# Stepwise Redesign of a Minibinder against the Phage gp6-like Head-Tail Connector Protein

The target is the phage gp6-like head-tail connector protein from Enterobacterales; the sequence may cover only one of its domains.

Target sequence: MIPSLEELRAQCRIDVDEGADDVLLTIYAEAARDKAEKYLNLPLFDESVPEDADKGMVINASVKLAIMLAVGHWYENREQAREGQLSEIPMGFYSLLDDYRWGPGT

Starting binder sequence: SIGEAIELLRALIGSQPTPQAALTILRRLEAAFEEKLAKTPKSKEKSRSEVERIIAETRALLAEYERRARAQ

Folding the sequences together gives this model.
Amino acid sequence: MIPSLEELRAQCRIDVDEGADDVLLTIYAEAARDKAEKYLNLPLFDESVPEDADKGMVINASVKLAIMLAVGHWYENREQAREGQLSEIPMGFYSLLDDYRWGPGT
Amino acid sequence: SIGEAIELLRALIGSQPTPQAALTILRRLEAAFEEKLAKTPKSKEKSRSEVERIIAETRALLAEYERRARAQ
Repeated sequence: MIPSLEELRAQCRIDVDEGADDVLLTIYAEAARDKAEKYLNLPLFDESVPEDADKGMVINASVKLAIMLAVGHWYENREQAREGQLSEIPMGFYSLLDDYRWGPGT
Repeated sequence: SIGEAIELLRALIGSQPTPQAALTILRRLEAAFEEKLAKTPKSKEKSRSEVERIIAETRALLAEYERRARAQ
């Protein structure tokens, strides 16, 4: 997956390989990917857009950085476990995605 | 903790606007967790147990949301 778990651990400065942390990072990364797809109005793909897809894009450096920023933010604030944590979007997330938005009325 | 991760998973899935949206996320997560388990050494018993636990929860949610999708 992109970003990789190794990259996500580096973003969060995790030195010890624990299953619970890797599970948490994976959930955060998927949540960030989901928010990015909804904002872009495009499905995201790791390596190539399938031939049969109506629309989509490959995760580029800007999308990858946006995901990394969100994961880092949520991980840093994870001890404040509360409803709606994933609705708190870090500064710069949408700015990184804005140029790639698909379709009118976005 | 793995308990906190399970709660986060449930919150993420429960917030989806449709069962189909939830299933898309759940399928991606199941694949990612299975890959993590395959890459986790058997000697890391705690880590394996934690990943197995989230896989079980992910599969339970898949079954629940597949049922909701068919009920529509």

Structures and outcomes alike are computed: every effect on binding stated here comes from a structure prediction model, not a laboratory test.

## 1. I to K at position 25, F to L at position 33, E to K at position 50

In simulations of the complex with the target, the I25K, F33L, E50K variant is predicted to bind less favorably than the running best, here the starting design. On the binder's helix 2, K25 keeps I25's contact with the target's E30 and D34 and adds salt bridges to E30, D34 and E37. L33, however, touches only T26, where F33 also reaches V23 and I27. On helix 3, K50 loses E50's contacts with G19 and A20. The smaller side chain at position 33 may cost more than the new charges return, but the three replacements are not separated. The running best is unchanged.

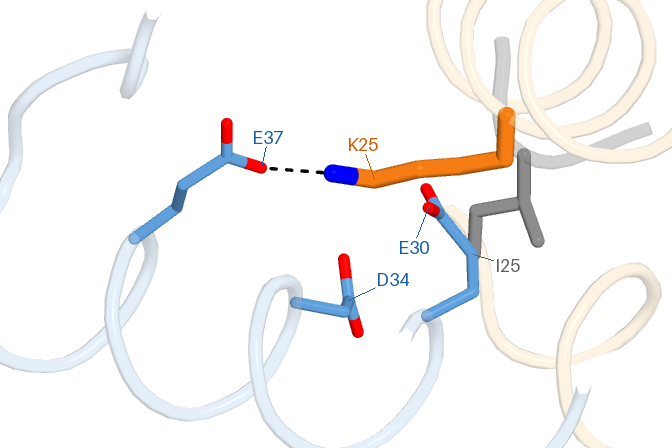
I25K in close-up with the target's E30, D34 and E37; the old side chain is gray, the new one orange and the target's residues blue. Only one of the repeated predictions is pictured each time, with dashes for its possible hydrogen bonds; a bond that most other predictions lack is treated as absent in the text.

## 2. E to K at position 50

The E50K variant's predicted binding to the target parallels that of the running best. E50, on helix 3, lies against the target's G19 and A20 and hydrogen-bonds to the backbone of A20. K50 has only a slight contact with A20, and the nearby S47 loses its hydrogen bond to the backbone of G19. Since so little changes in the prediction, these polar contacts probably contribute little. The replacement is not carried forward.

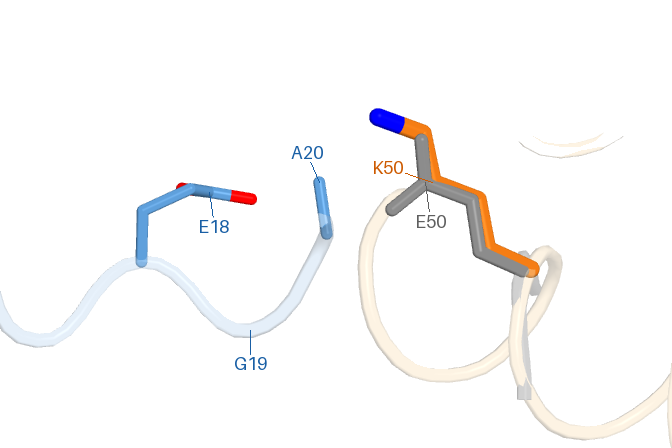
E50K in close-up, with the target's E18, G19 and A20.

## 3. A to S at position 5, L to Y at position 8, Q to L at position 16

The A5S, L8Y, Q16L variant, modelled in complex with the target, is seemingly a weaker binder than the running best. On helix 1, S5 makes the same slight contacts as A5, and Y8 keeps L8's contacts with the target's I27, Y28 and L86 while adding G84. In the loop that follows, L16 loses Q16's hydrogen bond to K38, as a side chain without polar groups must. That loss may contribute, though the replacements are tested only together. The running best stays as it was.

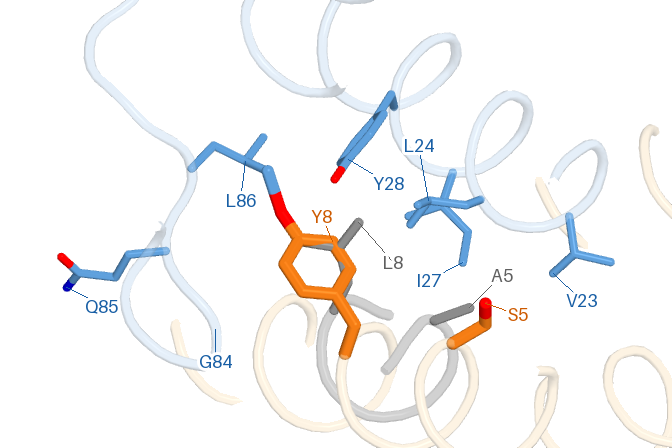
L8Y and A5S in close-up, with target residues including V23, I27, Y28, G84 and L86.

## 4. A to W at position 5, R to Y at position 28, V to M at position 51

It is binding to the target that is assessed for the A5W, R28Y, V51M variant; it is predicted to bind far less strongly than the running best. In the running best, R28 on helix 2 forms salt bridges with the target's E30 and E37, while A5 on helix 1 and V51 on helix 3 make only slight contacts. The model does not settle on a placement for the variant, so its new contacts cannot be read. Tyrosine's lack of positive charge is one plausible factor. None of the three is kept.

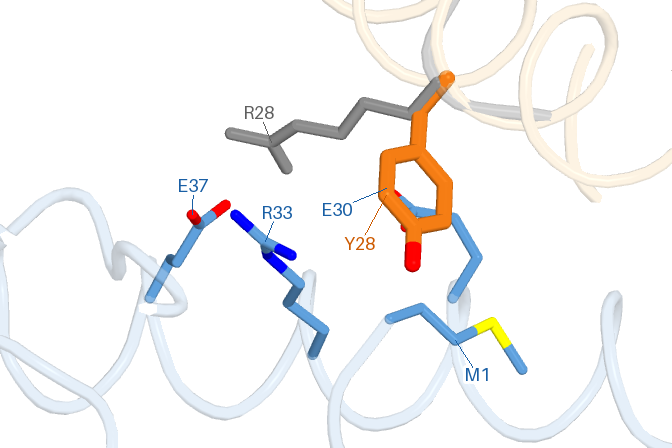
R28Y, with the variant laid onto the earlier design's pose, beside the target's M1, E30, R33 and E37.

## 5. I to N at position 25, F to Y at position 33, K to R at position 36

In simulations of the complex with the target, the I25N, F33Y, K36R variant is predicted to bind far less favorably than the running best. All three positions are on helix 2. I25 rests against the target's E30 and D34, F33 against V23, T26 and I27, and K36 forms salt bridges with D17 and D22. The variant has no reliable predicted pose, so the contacts do not explain the result. Because K36R preserves the positive charge, loss of charge cannot be the reason. The running best is retained.

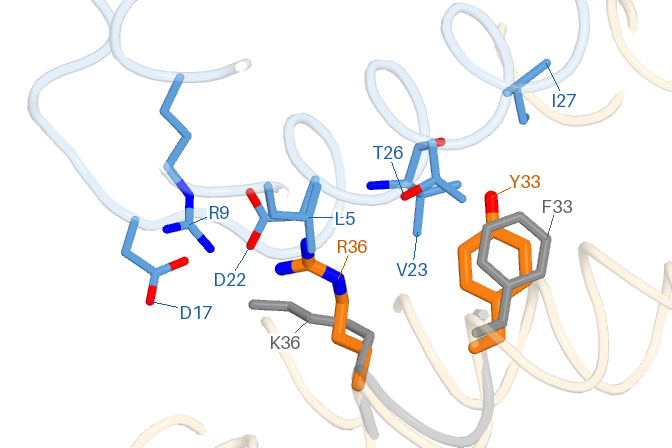
K36R and F33Y, with the variant laid onto the earlier design's pose, near target residues including D17, D22, V23, T26 and I27.

## 6. A to F at position 5, F to Q at position 33, S to H at position 47

The A5F, F33Q, S47H variant's predicted binding to the target underperforms that of the running best by a wide margin. A5 makes slight contacts with the target's V23, L24 and I27; F33 covers V23, T26 and I27; S47, on helix 3, hydrogen-bonds to the backbone of G19. Again the variant's placement is too uncertain to read. Putting polar glutamine where F33 meets V23 and I27 probably hurts, but its share cannot be isolated. The running best does not change.

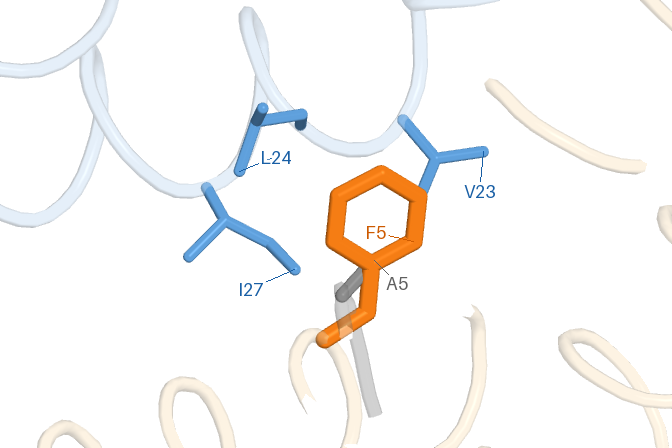
A5F in close-up, with the target's V23, L24 and I27.

## 7. I to V at position 2, I to V at position 25, L to A at position 29

The I2V, I25V, L29A variant, modelled in complex with the target, is seemingly a weaker binder than the running best. On helix 1, V2 loses I2's contact with the target's V23. On helix 2, V25 and A29 each keep only a slight contact with E30, whereas I25 also meets D34 and L29 also meets T26 and I27. All three new side chains are smaller, and the likely consequence is a less well-filled nonpolar interface. The set is dropped.

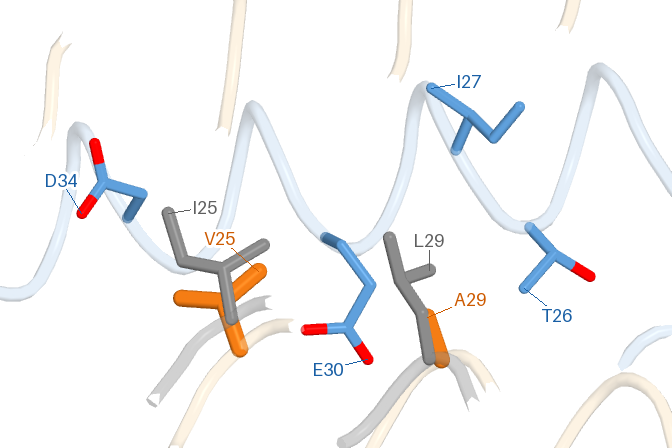
L29A and I25V in close-up, with the target's T26, I27, E30 and D34.

## 8. A to P at position 5, A to Y at position 32, I to Q at position 54

It is binding to the target that is assessed for the A5P, A32Y, I54Q variant; it is predicted to bind far less strongly than the running best. A5 and A32, on helices 1 and 2, make only slight contacts with the target, while I54 on helix 3 rests against V23. No dependable pose is predicted for the variant. Proline tends to disrupt helices, which may matter at position 5, but the trio offers no way to single it out. The running best remains in place.

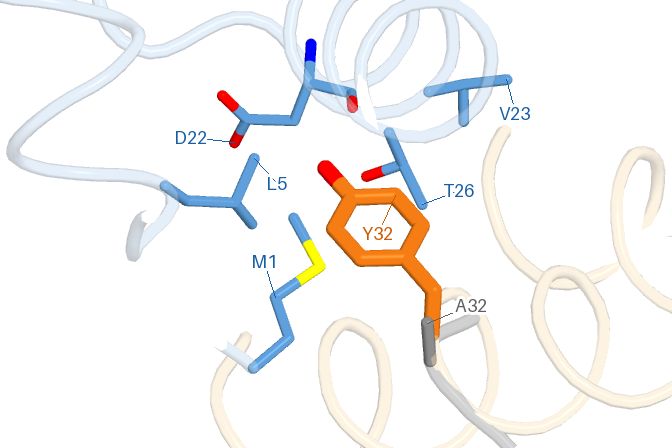
A32Y, with the variant laid onto the earlier design's pose, near the target's M1, L5, D22, V23 and T26.

## 9. R to Y at position 28

In simulations of the complex with the target, the R28Y variant is predicted to bind far less favorably than the running best. R28 lies against the target's E30 and forms salt bridges with E30 and E37, despite having the like-charged R33 nearby. Y28 still touches E30 and gains M1, but both salt bridges disappear, and the binder's L12 loses its contact with L86. With only one replacement made, the effect belongs to position 28, and the lost positive charge is the likely reason. Arginine stays.

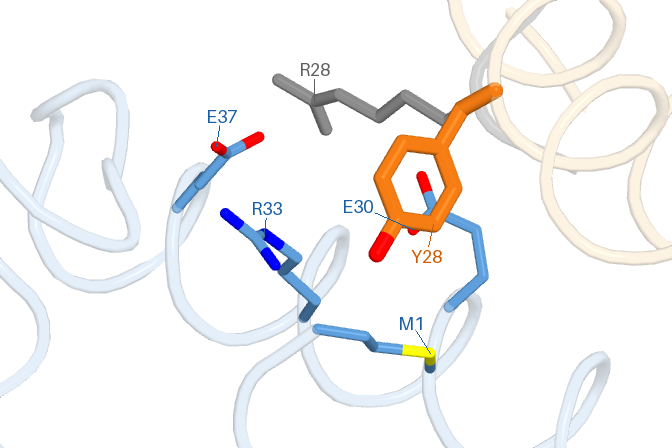
R28Y in close-up, with the target's M1, E30, R33 and E37.

## 10. I to N at position 25

The I25N variant's predicted binding to the target parallels that of the running best. I25 touches the target's E30 and D34; N25 keeps E30 and gives up D34. Both neighbors are acidic rather than greasy, which may be why a polar side chain is tolerated here. The running best keeps isoleucine.

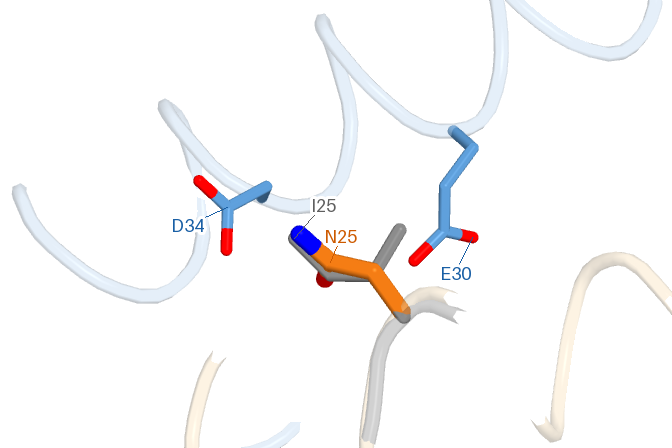
I25N in close-up, with the target's E30 and D34.

## 11. L to Q at position 8, R to Y at position 28, E to Y at position 50

The L8Q, R28Y, E50Y variant, modelled in complex with the target, is seemingly a far weaker binder than the running best. Q8 touches the target's L24 instead of I27, Y28 and L86. The binder's Y28 retains E30 but not the salt bridges, and Y50 moves from G19 and A20 to V23. The missing arginine charge probably matters, as it does when R28Y is made alone; the shares of the other two replacements are unknown. Nothing is carried forward.

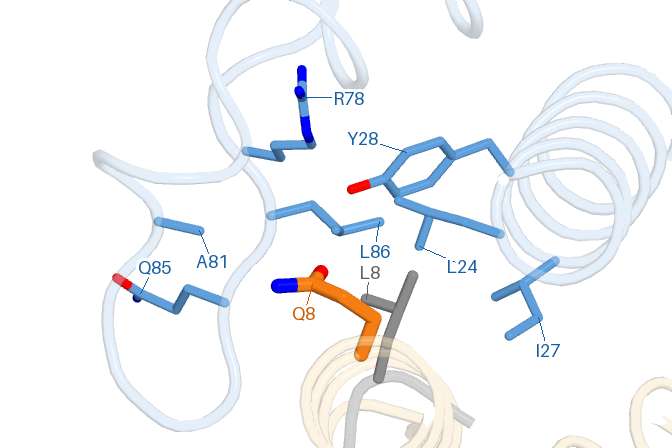
L8Q in close-up, with target residues including L24, I27, Y28 and L86.

## 12. E to A at position 35

It is binding to the target that is assessed for the E35A variant; it is predicted to bind more strongly than the running best. Position 35, on helix 2, has no steady target contact before or after the replacement. Elsewhere, K36 and K44 lose salt bridges with the target's D17, and S47 loses its hydrogen bond to the backbone of G19. The contacts therefore do not explain the predicted gain. A35 is carried forward, and this variant becomes the running best.

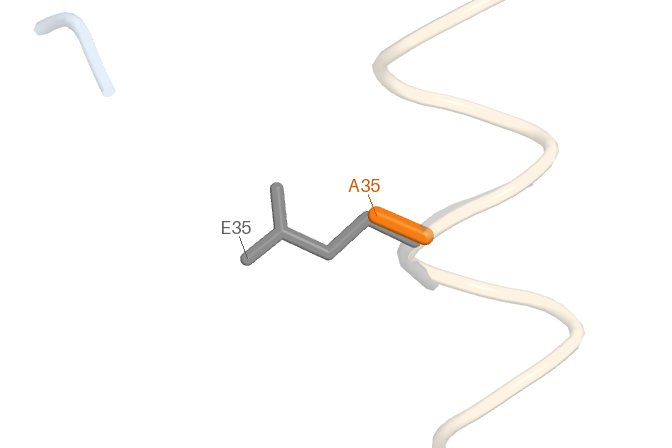
E35A in close-up, with no target residue close enough to be drawn.

## 13. A to W at position 5, R to Q at position 28, F to N at position 33

In simulations of the complex with the target, the A5W, R28Q, F33N variant is predicted to bind far less favorably than the running best. There, R28 touches the target's E30 and R33 and forms a salt bridge with E37, while F33 covers V23, T26 and I27. The variant's own pose is not predicted with confidence. Glutamine lacks arginine's charge and asparagine lacks phenylalanine's nonpolar bulk, so either could contribute. The running best, with A35, stands.

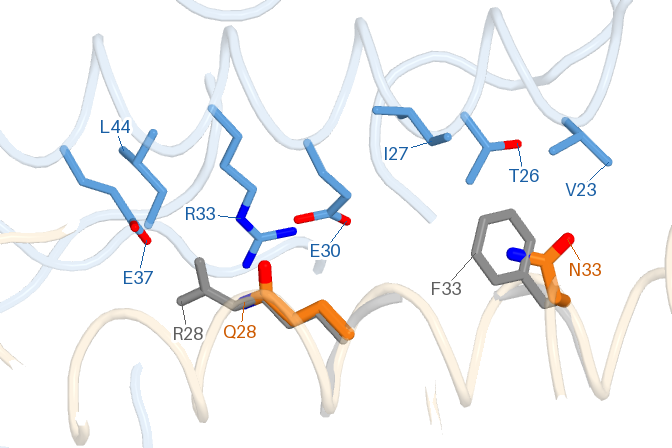
R28Q and F33N, with the variant laid onto the earlier design's pose, near target residues including V23, I27, E30 and E37.

## 14. L to K at position 12

The L12K variant's predicted binding to the target underperforms that of the running best by a wide margin. L12, on helix 1, sits against the target's A31 and L86. K12 keeps A31, loses L86, and gains contact and a salt bridge with D34. That new bridge evidently does not compensate in the model, probably because a charged group suits this nonpolar contact poorly. Leucine is retained.

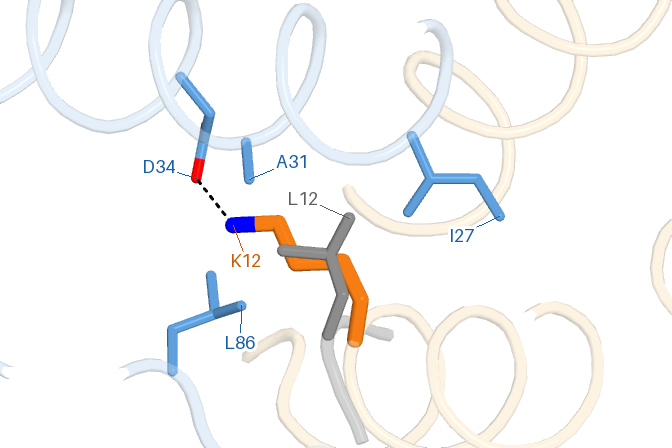
L12K in close-up, with the target's I27, A31, D34 and L86.

## 15. A to W at position 5, L to V at position 8, R to N at position 28

The A5W, L8V, R28N variant, modelled in complex with the target, is seemingly a weaker binder than the running best. W5 gains contacts with the target's A20, D21, V23 and L24. V8 exchanges I27, Y28 and L86 for L24 and G84, and N28 hydrogen-bonds to E30 but has no salt bridge with E37. The lost charge at position 28 may outweigh the tryptophan's added contacts, though the grouping leaves this open. The running best is unchanged.

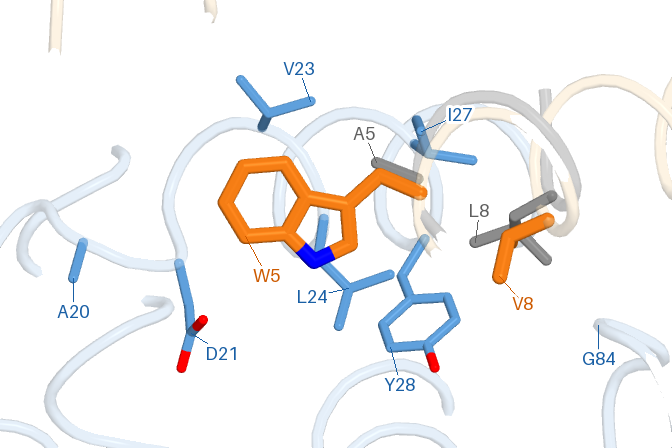
L8V and A5W in close-up, with target residues including A20, V23, L24, I27 and G84.

## 16. R to Y at position 28

It is binding to the target that is assessed for the R28Y variant, now made with A35 present; it is predicted to bind far less strongly than the running best. Y28 touches the target's M1 and E30, but the salt bridge with E37 is gone. The binder's L12 also loses L86, and L29 loses T26 and I27. As in the earlier test of this replacement alone, an uncharged ring seems a poor substitute for arginine beside acidic residues. R28 stays.

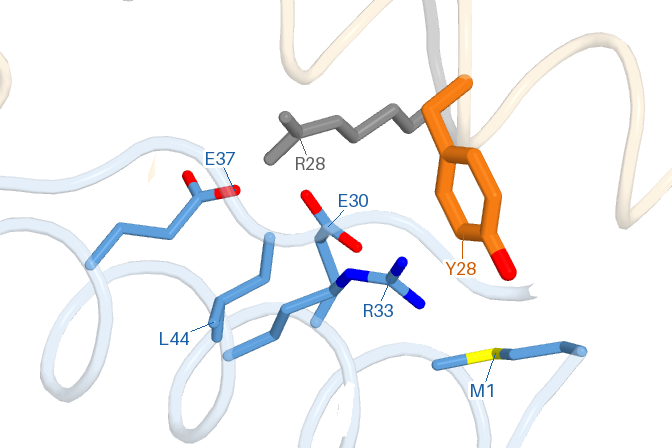
R28Y in close-up, with the target's M1, E30, R33, E37 and L44.

## 17. L to I at position 12

In simulations of the complex with the target, the L12I variant is predicted to bind less favorably than the running best. I12 keeps L12's contact with the target's L86 but loses A31. Nearby, L8 loses L86 and Q16 loses its hydrogen bond to K38. Isoleucine is as nonpolar as leucine, so polarity is probably not the issue; the difference in side-chain shape may be. Leucine remains in the running best.

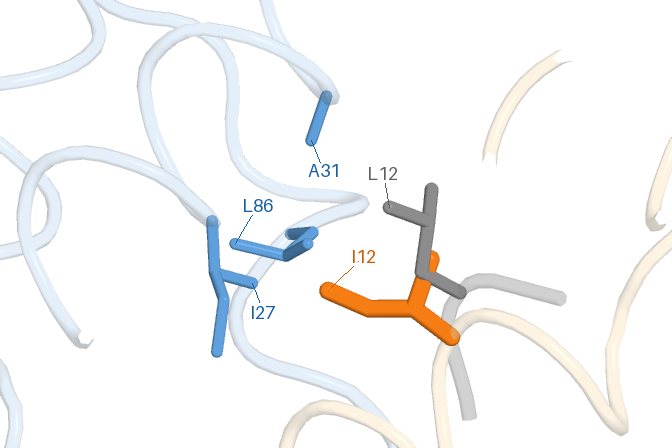
L12I in close-up, with the target's I27, A31 and L86.

## 18. A to D at position 5, L to F at position 12, A to R at position 21

The A5D, L12F, A21R variant's predicted binding to the target outperforms that of the running best. On helix 1, D5 touches the target's V23 and L24 and forms a salt bridge with R82, while F12 keeps A31 and L86 and adds E30 and D34. On helix 2, R21, replacing an alanine with no steady target contact, forms salt bridges with D34 and E37. Opposite charges and a larger aromatic side chain plausibly help, but the three are not tested apart. All are carried forward alongside A35.

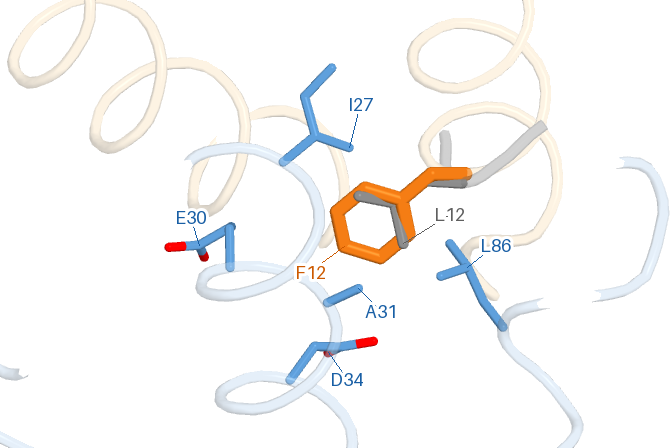
L12F in close-up, with the target's I27, E30, A31, D34 and L86.

## The final design

The last variant is the overall best, predicted to bind far more strongly than the starting design. It carries four replacements: A5D, L12F, A21R and E35A.

Final binder sequence: SIGEDIELLRAFIGSQPTPQRALTILRRLEAAFEAKLAKTPKSKEKSRSEVERIIAETRALLAEYERRARAQ

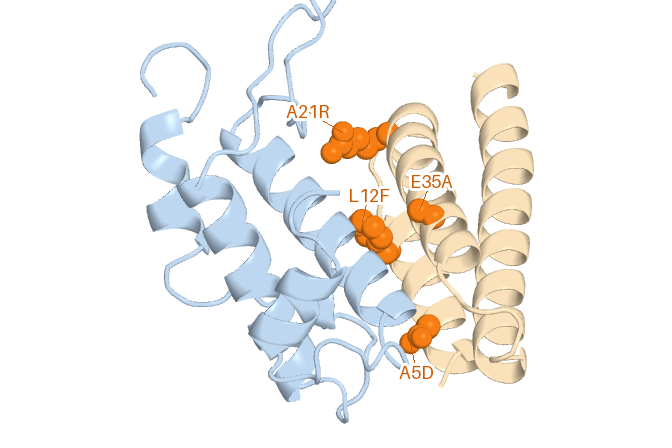
The whole final complex, with the target pale blue, the binder pale orange and the side chains that differ from the start shown as orange spheres.

## What this target wants from a binder

The predictions favor a binder that matches the target's acidic stretch, E30, D34 and E37, with positive charge. Arginine at position 28 has the clearest support: tyrosine alone is predicted to be far worse in both tests, and glutamine and asparagine appear only in groups that also rank lower. R21 addresses the same stretch, and D5 pairs with the target's R82, but both arrive together with F12, so their separate value is unknown.

Position 12 seems to need a nonpolar side chain of suitable shape. In the predictions, lysine alone is far worse and isoleucine alone is worse; phenylalanine is favored only as part of its group. Keeping I2, L8, L29, F33 and I54 as nonpolar contacts is sensible, although their replacements are tested only in groups.

Positions 25 and 50 are more forgiving: asparagine at 25 and lysine at 50, each alone, leave predicted binding about the same. Alanine at position 35 is predicted to help on its own, for reasons the contacts do not show. The predictions advise most clearly against exchanging the arginine at position 28 for tyrosine or placing lysine at position 12, even where new contacts appear in exchange.